Target, (5-formylfuran-3-yl)methyl phosphate synthase from Methylophilaceae: MTSLLLSVRNAEETLLALQTQVGIIDFKDPALGALGALPAAQVQALLRLVAGRKLTSATIGDVPMTPDRIVPSALAMAGTGVDMVKVGIFKDGKPLACIQALSGLAQQGVSMVAVLMADQQPDLNQIVAIAQAGFKGVMLDTAVKNRSGLLQHLQMEEIQHFVALGRQYDLMIGLAGELRHQQVLELLPLAPDYIGVRGAASRGQDRISSLDVERIEGLLALLQ

Starting design, a 63-residue minibinder: SKEEKLEFYKENAKDLLEAIKDLKEEVKESASGPMTPEQKAENAELLATLNNGEEKYEKVLKQ

The two are predicted to dock like this:
Amino acid sequence: MTSLLLSVRNAEETLLALQTQVGIIDFKDPALGALGALPAAQVQALLRLVAGRKLTSATIGDVPMTPDRIVPSALAMAGTGVDMVKVGIFKDGKPLACIQALSGLAQQGVSMVAVLMADQQPDLNQIVAIAQAGFKGVMLDTAVKNRSGLLQHLQMEEIQHFVALGRQYDLMIGLAGELRHQQVLELLPLAPDYIGVRGAASRGQDRISSLDVERIEGLLALLQ
Amino acid sequence: SKEEKLEFYKENAKDLLEAIKDLKEEVKESASGPMTPEQKAENAELLATLNNGEEKYEKVLKQ
């Protein structure tokens, strides 16, 4: 069964998500890019509001792809108590070295999800390294939020290949990237573990606007 | 069913009301110490949200 991952930015949105049947609450600032991080103190306060009722995730932000920047950032977000730390894997810098360096945190019990960017020609062979480093999961997203989403950047065959590789290595599999109602329906047959949304759940389908409970319920109805 | 959905919302509202009350106490306790103007504004906004949620879920439980 596919769960809905919903990105929230504050206490009001967290309470709204908690009233619904979303499976994962994702803490991020939609105004700060695709993986915009909330301050750790804010994540901690929101986690107390969630009080373990749902799975949680948080992003570390658009951190440069060097181990000396990535590892401390992931450790700091893990220290908030969030269930999963989302780490963007970008092409510039040293992404393979970063994946390998994060294995120490995975061995210490930090659950991490690697985020590959569909609009940046992601190297799907990195999924092998991600699995070997001990990550909990892998997901597709888009780095630029310009309403051009996952299916405008990758062919369905490429997304099917991503899902097959993640499954081969027992990774939790997420699909996101400017998904609207129609794209969610097209992706559901792939049976990802979760589909991530923000804009489709927001007023006017504007990701920086406020969340809309009727849109959230409509998206949840698709997953039935 | 409509009855199952209503029972879910009432049970969920009870749990959320408890979480709201717990967090309100934590925020009030932390506010008894020194705070920057930014921390003060953040706490005020958080408390306003929690108060609105408390009122909302208390109404749900009355029905």
């Amino acid at each position: 069964m596919t769960s809905l991952l919903l990105s929230v930015r504050n206490a009001e949105e967290t309470l709204l998500a908690l009233q619904t049947q979303v499976g994962i609450i994702d803490f991020k600032d939609p105004a700060l890019g695709a993986l915009g991080a909330l301050p750790a103190a804010q994540v901690q306060a929101l986690l107390r509001l969630v009080a373990g009722r749902k799975l949680t995730s948080a992003t570390i932000g658009d951190v440069p792809m060097t181990p000396d920047r990535i590892v401390p950032s992931a450790l700091a977000m893990a220290g908030t108590g969030v269930d999963m730390v989302k780490v963007g894997i970008f092409k510039d810098g040293k992404p393979l070295a970063c994946i390998q360096a994060l294995s120490g945190l995975a061995q210490q019990g930090v659950s991490m999800v690697a985020v590959l960017m569909a609009d940046q020609q992601p190297d799907l062979n990195q999924i092998v390294a991600i699995a070997q480093a001990g990550f909990k999961g892998v997901m597709l997203d888009t780095a630029v939020k310009n309403r051009s989403g996952l299916l405008q950047h990758l062919q369905m065959e490429e997304i099917q290949h991503f899902v097959a590789l993640g499954r081969q290595y027992d990774l939790m599999i997420g699909l996101a990237g400017e998904l609207r109602h129609q794209q969610v329906l097209e992706l559901l047959p792939l049976a990802p573990d979760y589909i991530g949304v923000r804009g489709a759940a927001s007023r006017g389908q504007d990701r920086i606007s406020s969340l809309d409970v009727e849109r959230i319920e409509g998206l949840l109805a698709l997953l039935q | 069913s409509k009855e199952e959905k209503l029972e879910f919302y009432k049970e969920n509202a009870k749990d959320l009301l408890e979480a709201i009350k717990d967090l309100k106490e934590e925020v009030k306790e932390s506010a008894s110490g020194p705070m920057t103007p930014e921390q003060k504004a953040e706490n005020a906004e958080l408390l306003a949200t929690l108060n609105n949620g408390e009122e909302k879920y208390e109404k749900v439980l009355k029905q």

The site was a largely helical patch of the target, where Leu15, Leu18 and Leu49 lay among polar residues such as Glu12, Gln19, Arg48 and Arg53. The binder met it with two helices: the first ran past Leu18 and Arg48, and the second reached Ala11, Glu12 and Gln19. All structures and binding outcomes here were computed, not measured.

With L23I in place, the binder was predicted to underperform the starting design. Its Leu23, on the first helix, had packed against target Leu49, and the variant had no reliable pose. Isoleucine is just as hydrophobic but branches nearer the backbone, so shape may have mattered.

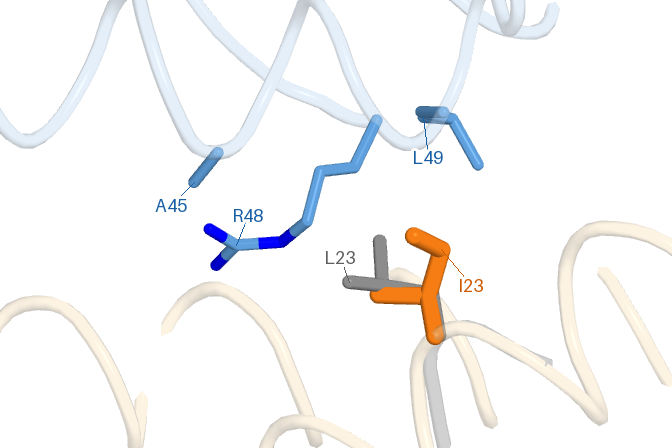
L23I near target Ala45, Arg48 and Leu49, with the old side chain gray, the new one orange and target residues blue. These views use one predicted model apiece and draw its polar contacts as dashes; the text counts only contacts that most of the models share.

When the binder took on D15Q+Y57H, its predicted engagement was impaired. Its Asp15 had hydrogen-bonded through the backbone to target Arg53, and its Tyr57 had rested on target Gln19. The variant could not be placed confidently, and neither edit could be blamed alone.

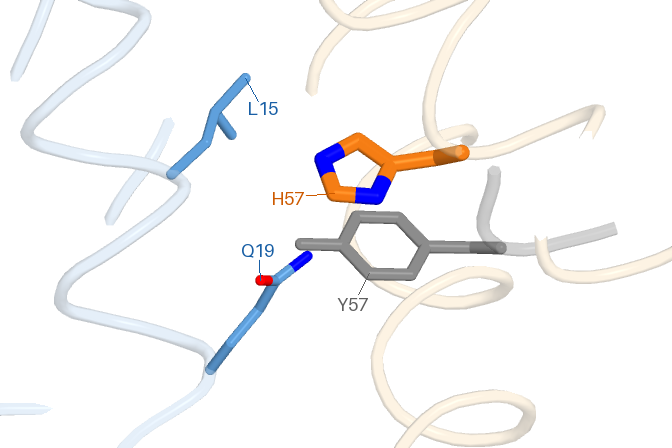
Y57H with target Leu15 and Gln19.

Once T49L+L50I was made, modelled recognition deteriorated. On the binder's second helix, Thr49 had covered target Ala11 and Glu12, while Leu50 met target Leu49. No dependable pose emerged; the extra bulk or the shifted branching may have fitted poorly.

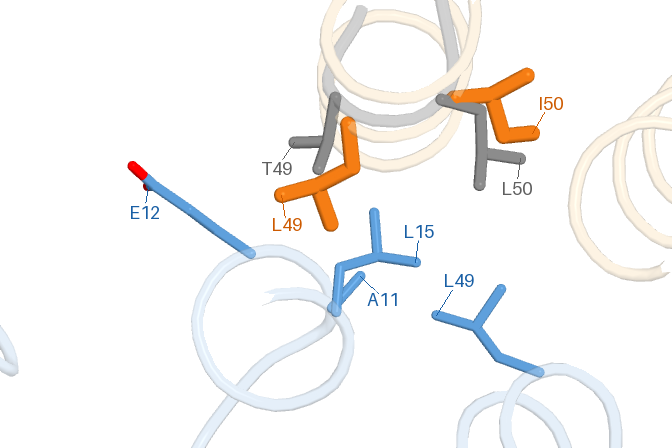
T49L+L50I laid onto the earlier pose, with target Ala11, Glu12, Leu15 and Leu49.

Introducing E26W raised predicted binding greatly, and the edit was kept. Binder Glu26 had formed a salt bridge with target Arg48, whereas tryptophan packed on both Arg48 and Ala45. Binder Asp22 took over the salt bridge and Leu23 also reached Ala45, though Phe8 lost its packing on target Gln21 and Leu16 its packing on target Gln19. A broad ring suits alanine's methyl group and arginine's long side chain, so the binder probably gained buried surface while still pairing the charge.

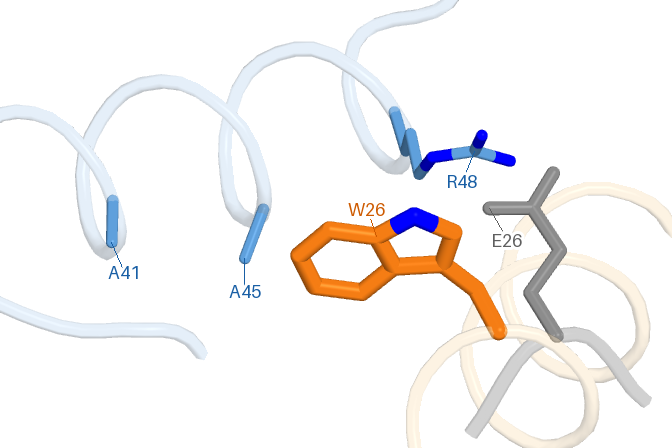
E26W with target Ala41, Ala45 and Arg48.

With N52K, the binder roughly matched the best design so far in the prediction, and the edit was not kept. Neither side chain at this second-helix position held a steady target contact, although binder Phe8 settled back on target Gln21.

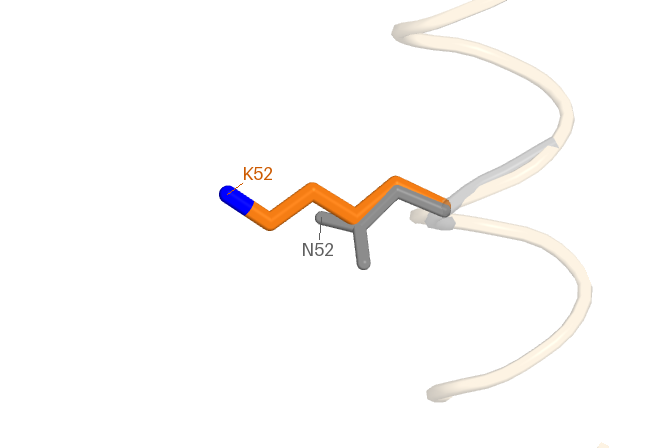
N52K, with no target residue close enough to draw.

When the binder took on F8Y, its predicted engagement was essentially preserved. Its Phe8 had only grazed target Gln19, Thr20 and Gln21. Tyrosine packed on Gln21 and hydrogen-bonded to the Thr20 backbone, but an exposed bond may gain little over one to water. The edit was left out.

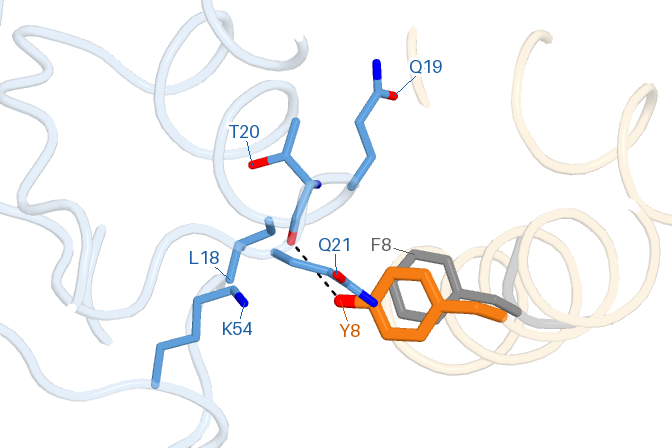
F8Y with target Leu18, Gln19, Thr20, Gln21 and Lys54.

Once F8W+L46V+L50E was made, modelled recognition deteriorated sharply, leaving no trustworthy pose. All three original binder residues had made only light contact, Phe8 around target Gln21, Leu46 at target Ala11 and Leu50 at target Leu49. A charge beside that leucine could have been costly, but the edits were not separated.

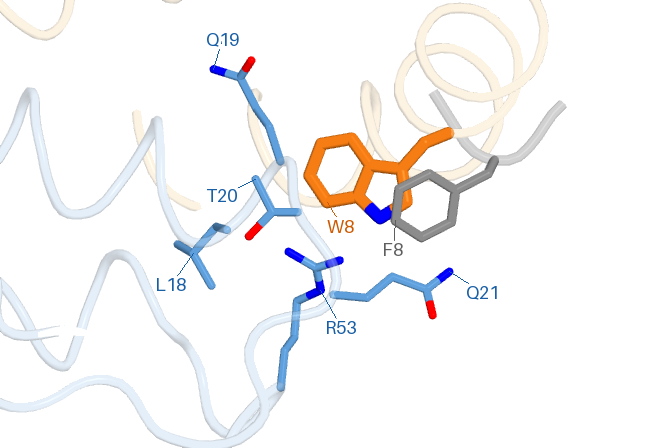
F8W laid onto the earlier pose, with target Leu18, Gln19, Thr20, Gln21 and Arg53.

Introducing Y9M+A19N+I20V lowered predicted binding. Binder position 9 lost a faint touch on target Gln19, and binder Tyr57 stopped packing there too. The new Asn19 kept alanine's contact with target Leu49 and added a hydrogen bond to its backbone, while Val20 still met target Leu15. The extra bond apparently did not offset a smaller, more polar covering for those leucines, or the losses at Gln19.

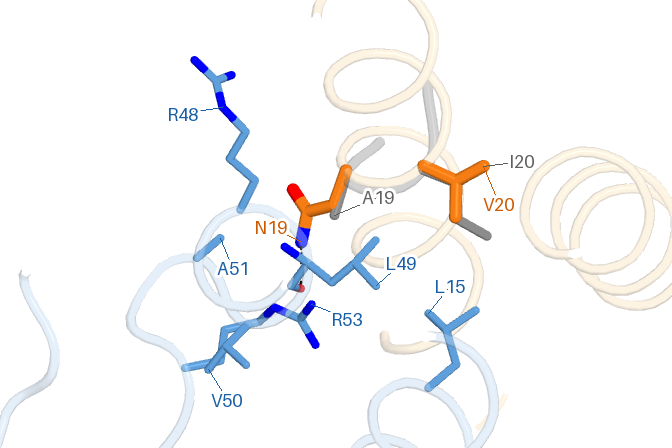
A19N+I20V with target Leu15, Arg48, Leu49, Val50, Ala51 and Arg53.

With G53F+Y57F in place, the binder was predicted to outperform the best design so far, and both edits were carried forward. Binder Gly53 had made no steady contact, but phenylalanine there packed on target Glu12, Leu15 and Leu16. Binder Phe57 stayed against target Gln19 without tyrosine's hydrogen bond. Filling the gap over two leucines seemed the likelier benefit, although neither edit was tested alone.

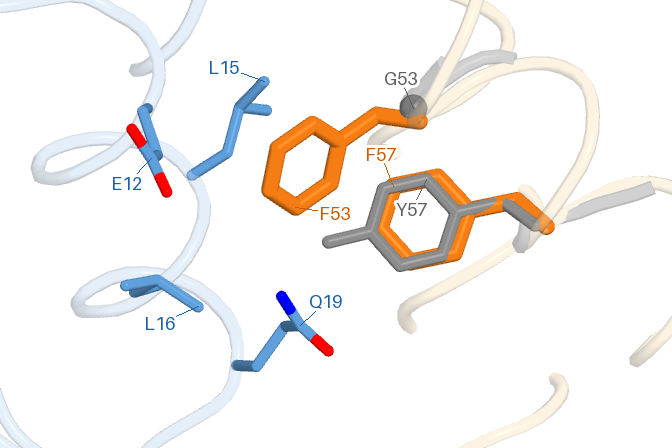
G53F+Y57F with target Glu12, Leu15, Leu16 and Gln19.

When the binder took on L16I, its predicted engagement was severely impaired. Isoleucine packed on target Leu18 just as leucine had. Binder Phe8 and Tyr9 gained contacts with target Thr20 and Gln19 respectively, while binder Thr49 left target Ala11. That suggested a small shift in seating, but the contacts did not explain so large a loss.

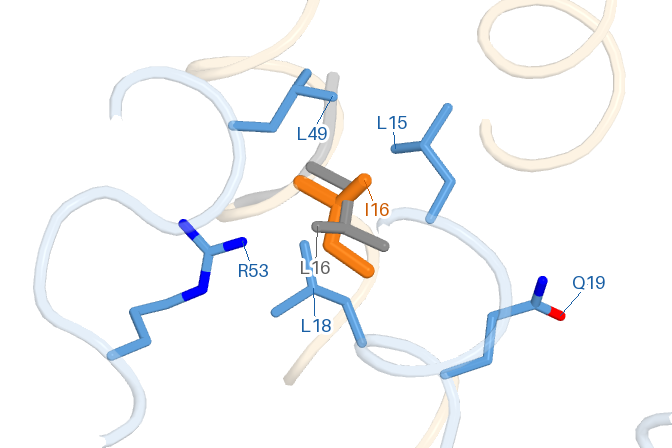
L16I with target Leu15, Leu18, Gln19, Leu49 and Arg53.

Once D15N+D22E+A48F was made, modelled recognition deteriorated badly. Binder Asn15 still lay against target Arg53, though without aspartate's charge, and Glu22 failed to keep Asp22's salt bridge to target Arg48. Binder position 48 made no steady contact before or after. Weaker pairing with both arginines was a plausible cause.

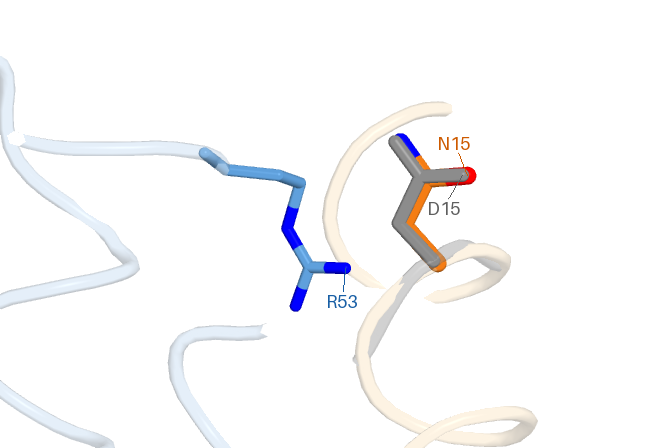
D15N with target Arg53.

Introducing L23Q lowered predicted binding steeply. Binder Leu23 had packed on target Ala45, Arg48 and Leu49. Glutamine kept the Leu49 contact and hydrogen-bonded to the Ala45 backbone, but binder Asp22 lost its salt bridge. New contacts from binder Phe8 to target Thr20 and from Tyr9 to target Glu217 did not compensate. Together with L23I, this suggested a need for both leucine's shape and its nonpolar surface.

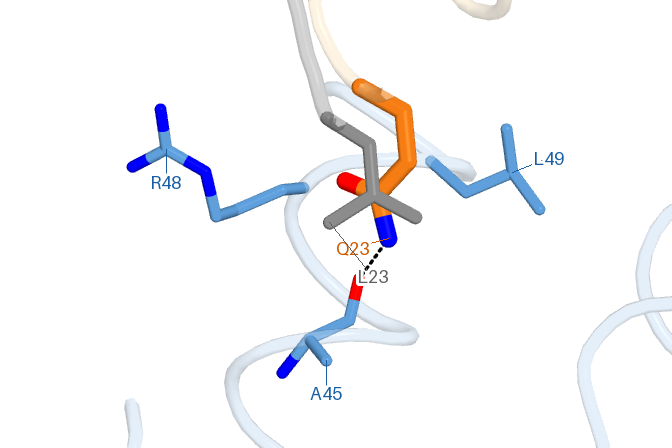
L23Q with target Ala45, Arg48 and Leu49.

With F8Y+V60L, the binder's predicted binding about matched the best design so far, so the pair was set aside. Binder Tyr8 again bonded to the backbone of target Thr20, adding packing there to phenylalanine's contact with target Gln21. Binder position 60 had no steady contact as valine or leucine.

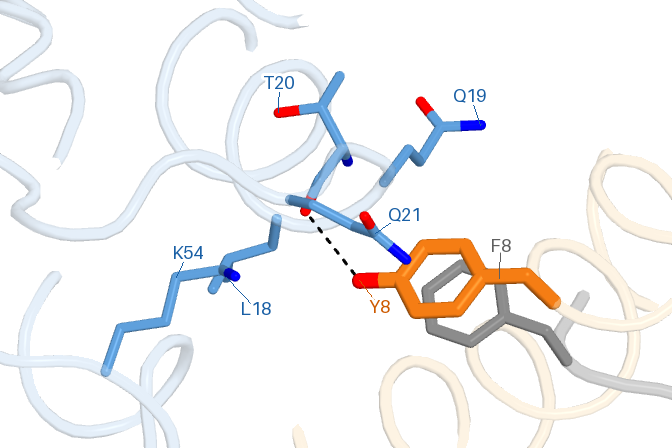
F8Y with target Leu18, Gln19, Thr20, Gln21 and Lys54.

When the binder took on N12S+F57Y, its predicted engagement was impaired. Its Asn12 had hydrogen-bonded to the backbone of target Leu18, whereas the shorter serine merely brushed Leu18 and Gln19. Binder Tyr57 kept its packing on target Gln19 and restored the hydrogen bond there. Losing the backbone bond probably outweighed that gain, though the edits were not isolated.

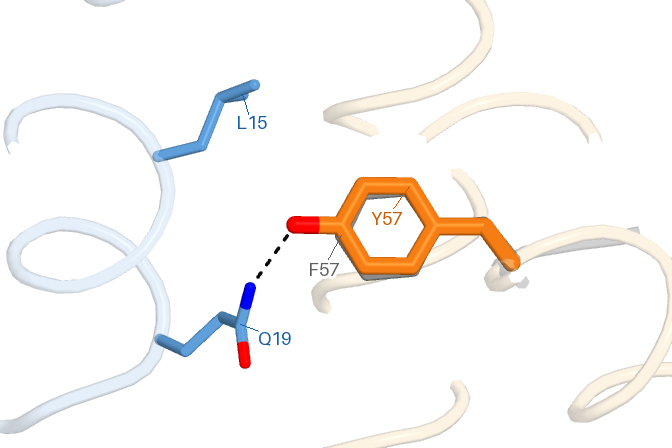
F57Y with target Leu15 and Gln19.

Once F8W+L23A+L50Q was made, modelled recognition fell drastically and no convincing pose remained. Binder Phe8 had packed on target Gln21, Leu23 on target Ala45, Arg48 and Leu49, and Leu50 lightly on target Leu15 and Leu49. Alanine presumably left a gap at position 23. However, both variants combining Trp8 with a polar residue at 50 lost their pose, so those edits were also suspect.

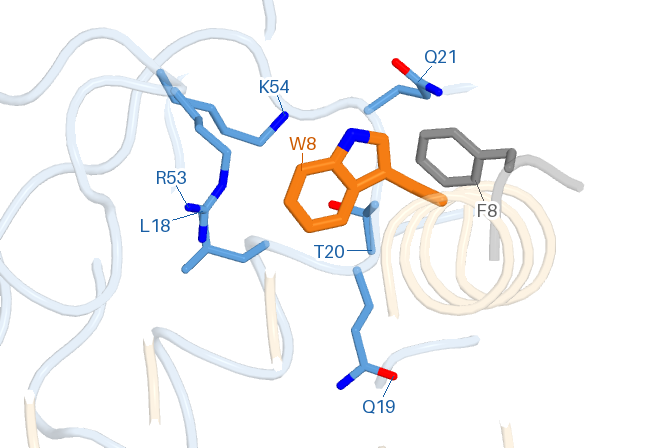
F8W laid onto the earlier pose, with target Leu18, Gln19, Thr20, Gln21, Arg53 and Lys54.

Introducing Y9K+N52K+V60L raised predicted binding, and all three edits were kept. Binder Lys52 formed a salt bridge with target Glu12, which asparagine had not steadily touched. Binder Lys9 gave up tyrosine's slight contact with target Gln19, and position 60 still had no steady partner. The bridge was the visible gain, but N52K alone had been neutral earlier. It may have depended on the intervening G53F+Y57F or on its companion edits.

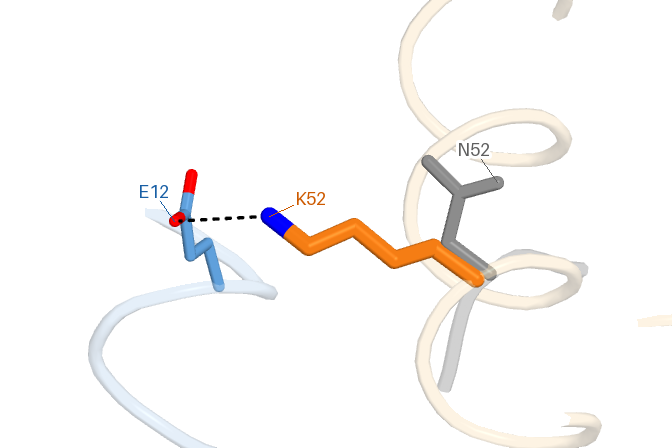
N52K with target Glu12.

With L16H in place, the binder was predicted to underperform the best design so far by a wide margin. Histidine kept leucine's contact with target Leu18, added packing on target Gln19 and hydrogen-bonded to target Arg53, but binder Asn12 lost its bond to the Leu18 backbone. Since isoleucine had also fared badly here, leucine's particular shape likely mattered beyond its hydrophobicity.

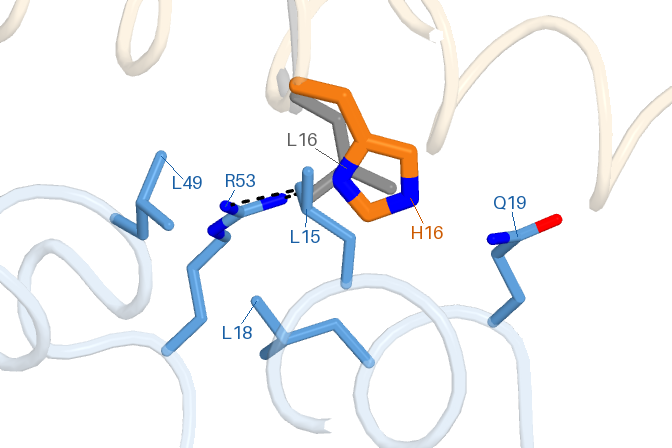
L16H with target Leu15, Leu18, Gln19, Leu49 and Arg53.

The best design overall carried Y9K+E26W+N52K+G53F+Y57F+V60L. It was predicted to bind far better than the start, with a confidently modelled interface.

Final sequence: SKEEKLEFKKENAKDLLEAIKDLKEWVKESASGPMTPEQKAENAELLATLNKFEEKFEKLLKQ

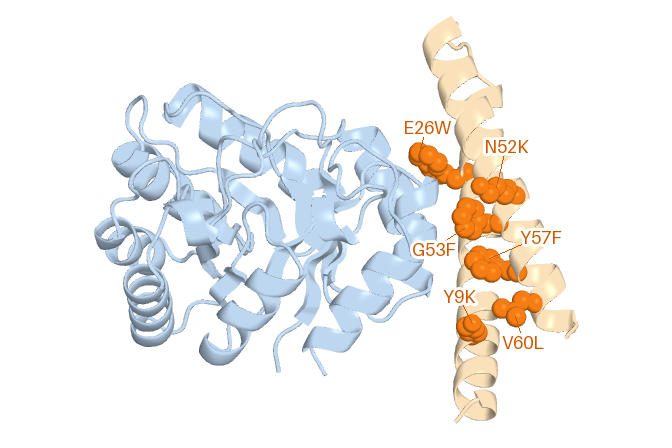
The final complex, with the target pale blue, the binder pale orange and the side chains that differ from the start as orange spheres.

For this target, the predictions favored close nonpolar packing bordered by a few well-placed polar contacts. On the binder's first helix, the clearest preferences were Trp26 over target Ala45 and Arg48, Leu23 against those two and Leu49, and Leu16 on target Leu18. Evidence from combined edits supported Asn12 for the target's Leu18 backbone, Asp15 and Asp22 beside its arginines, and Ala19 and Ile20 on its leucines.

On the second helix, the favored arrangement put Phe53 over target Glu12, Leu15 and Leu16, with Lys52 pairing with Glu12. Binder Thr49 covered target Ala11 and Glu12, Leu50 met target Leu49, and Phe57 and Lys56 engaged target Gln19 by packing and a hydrogen bond respectively.

The predictions disfavored isoleucine or polar replacements at binder positions 16 and 23, and combinations that broke the Asn12 bond or the Asp22 bridge, or put Trp8 together with a polar residue at 50. Extra hydrogen bonds brought no evident gain at position 8, and did not rescue variants that disturbed the packing on the target's leucines.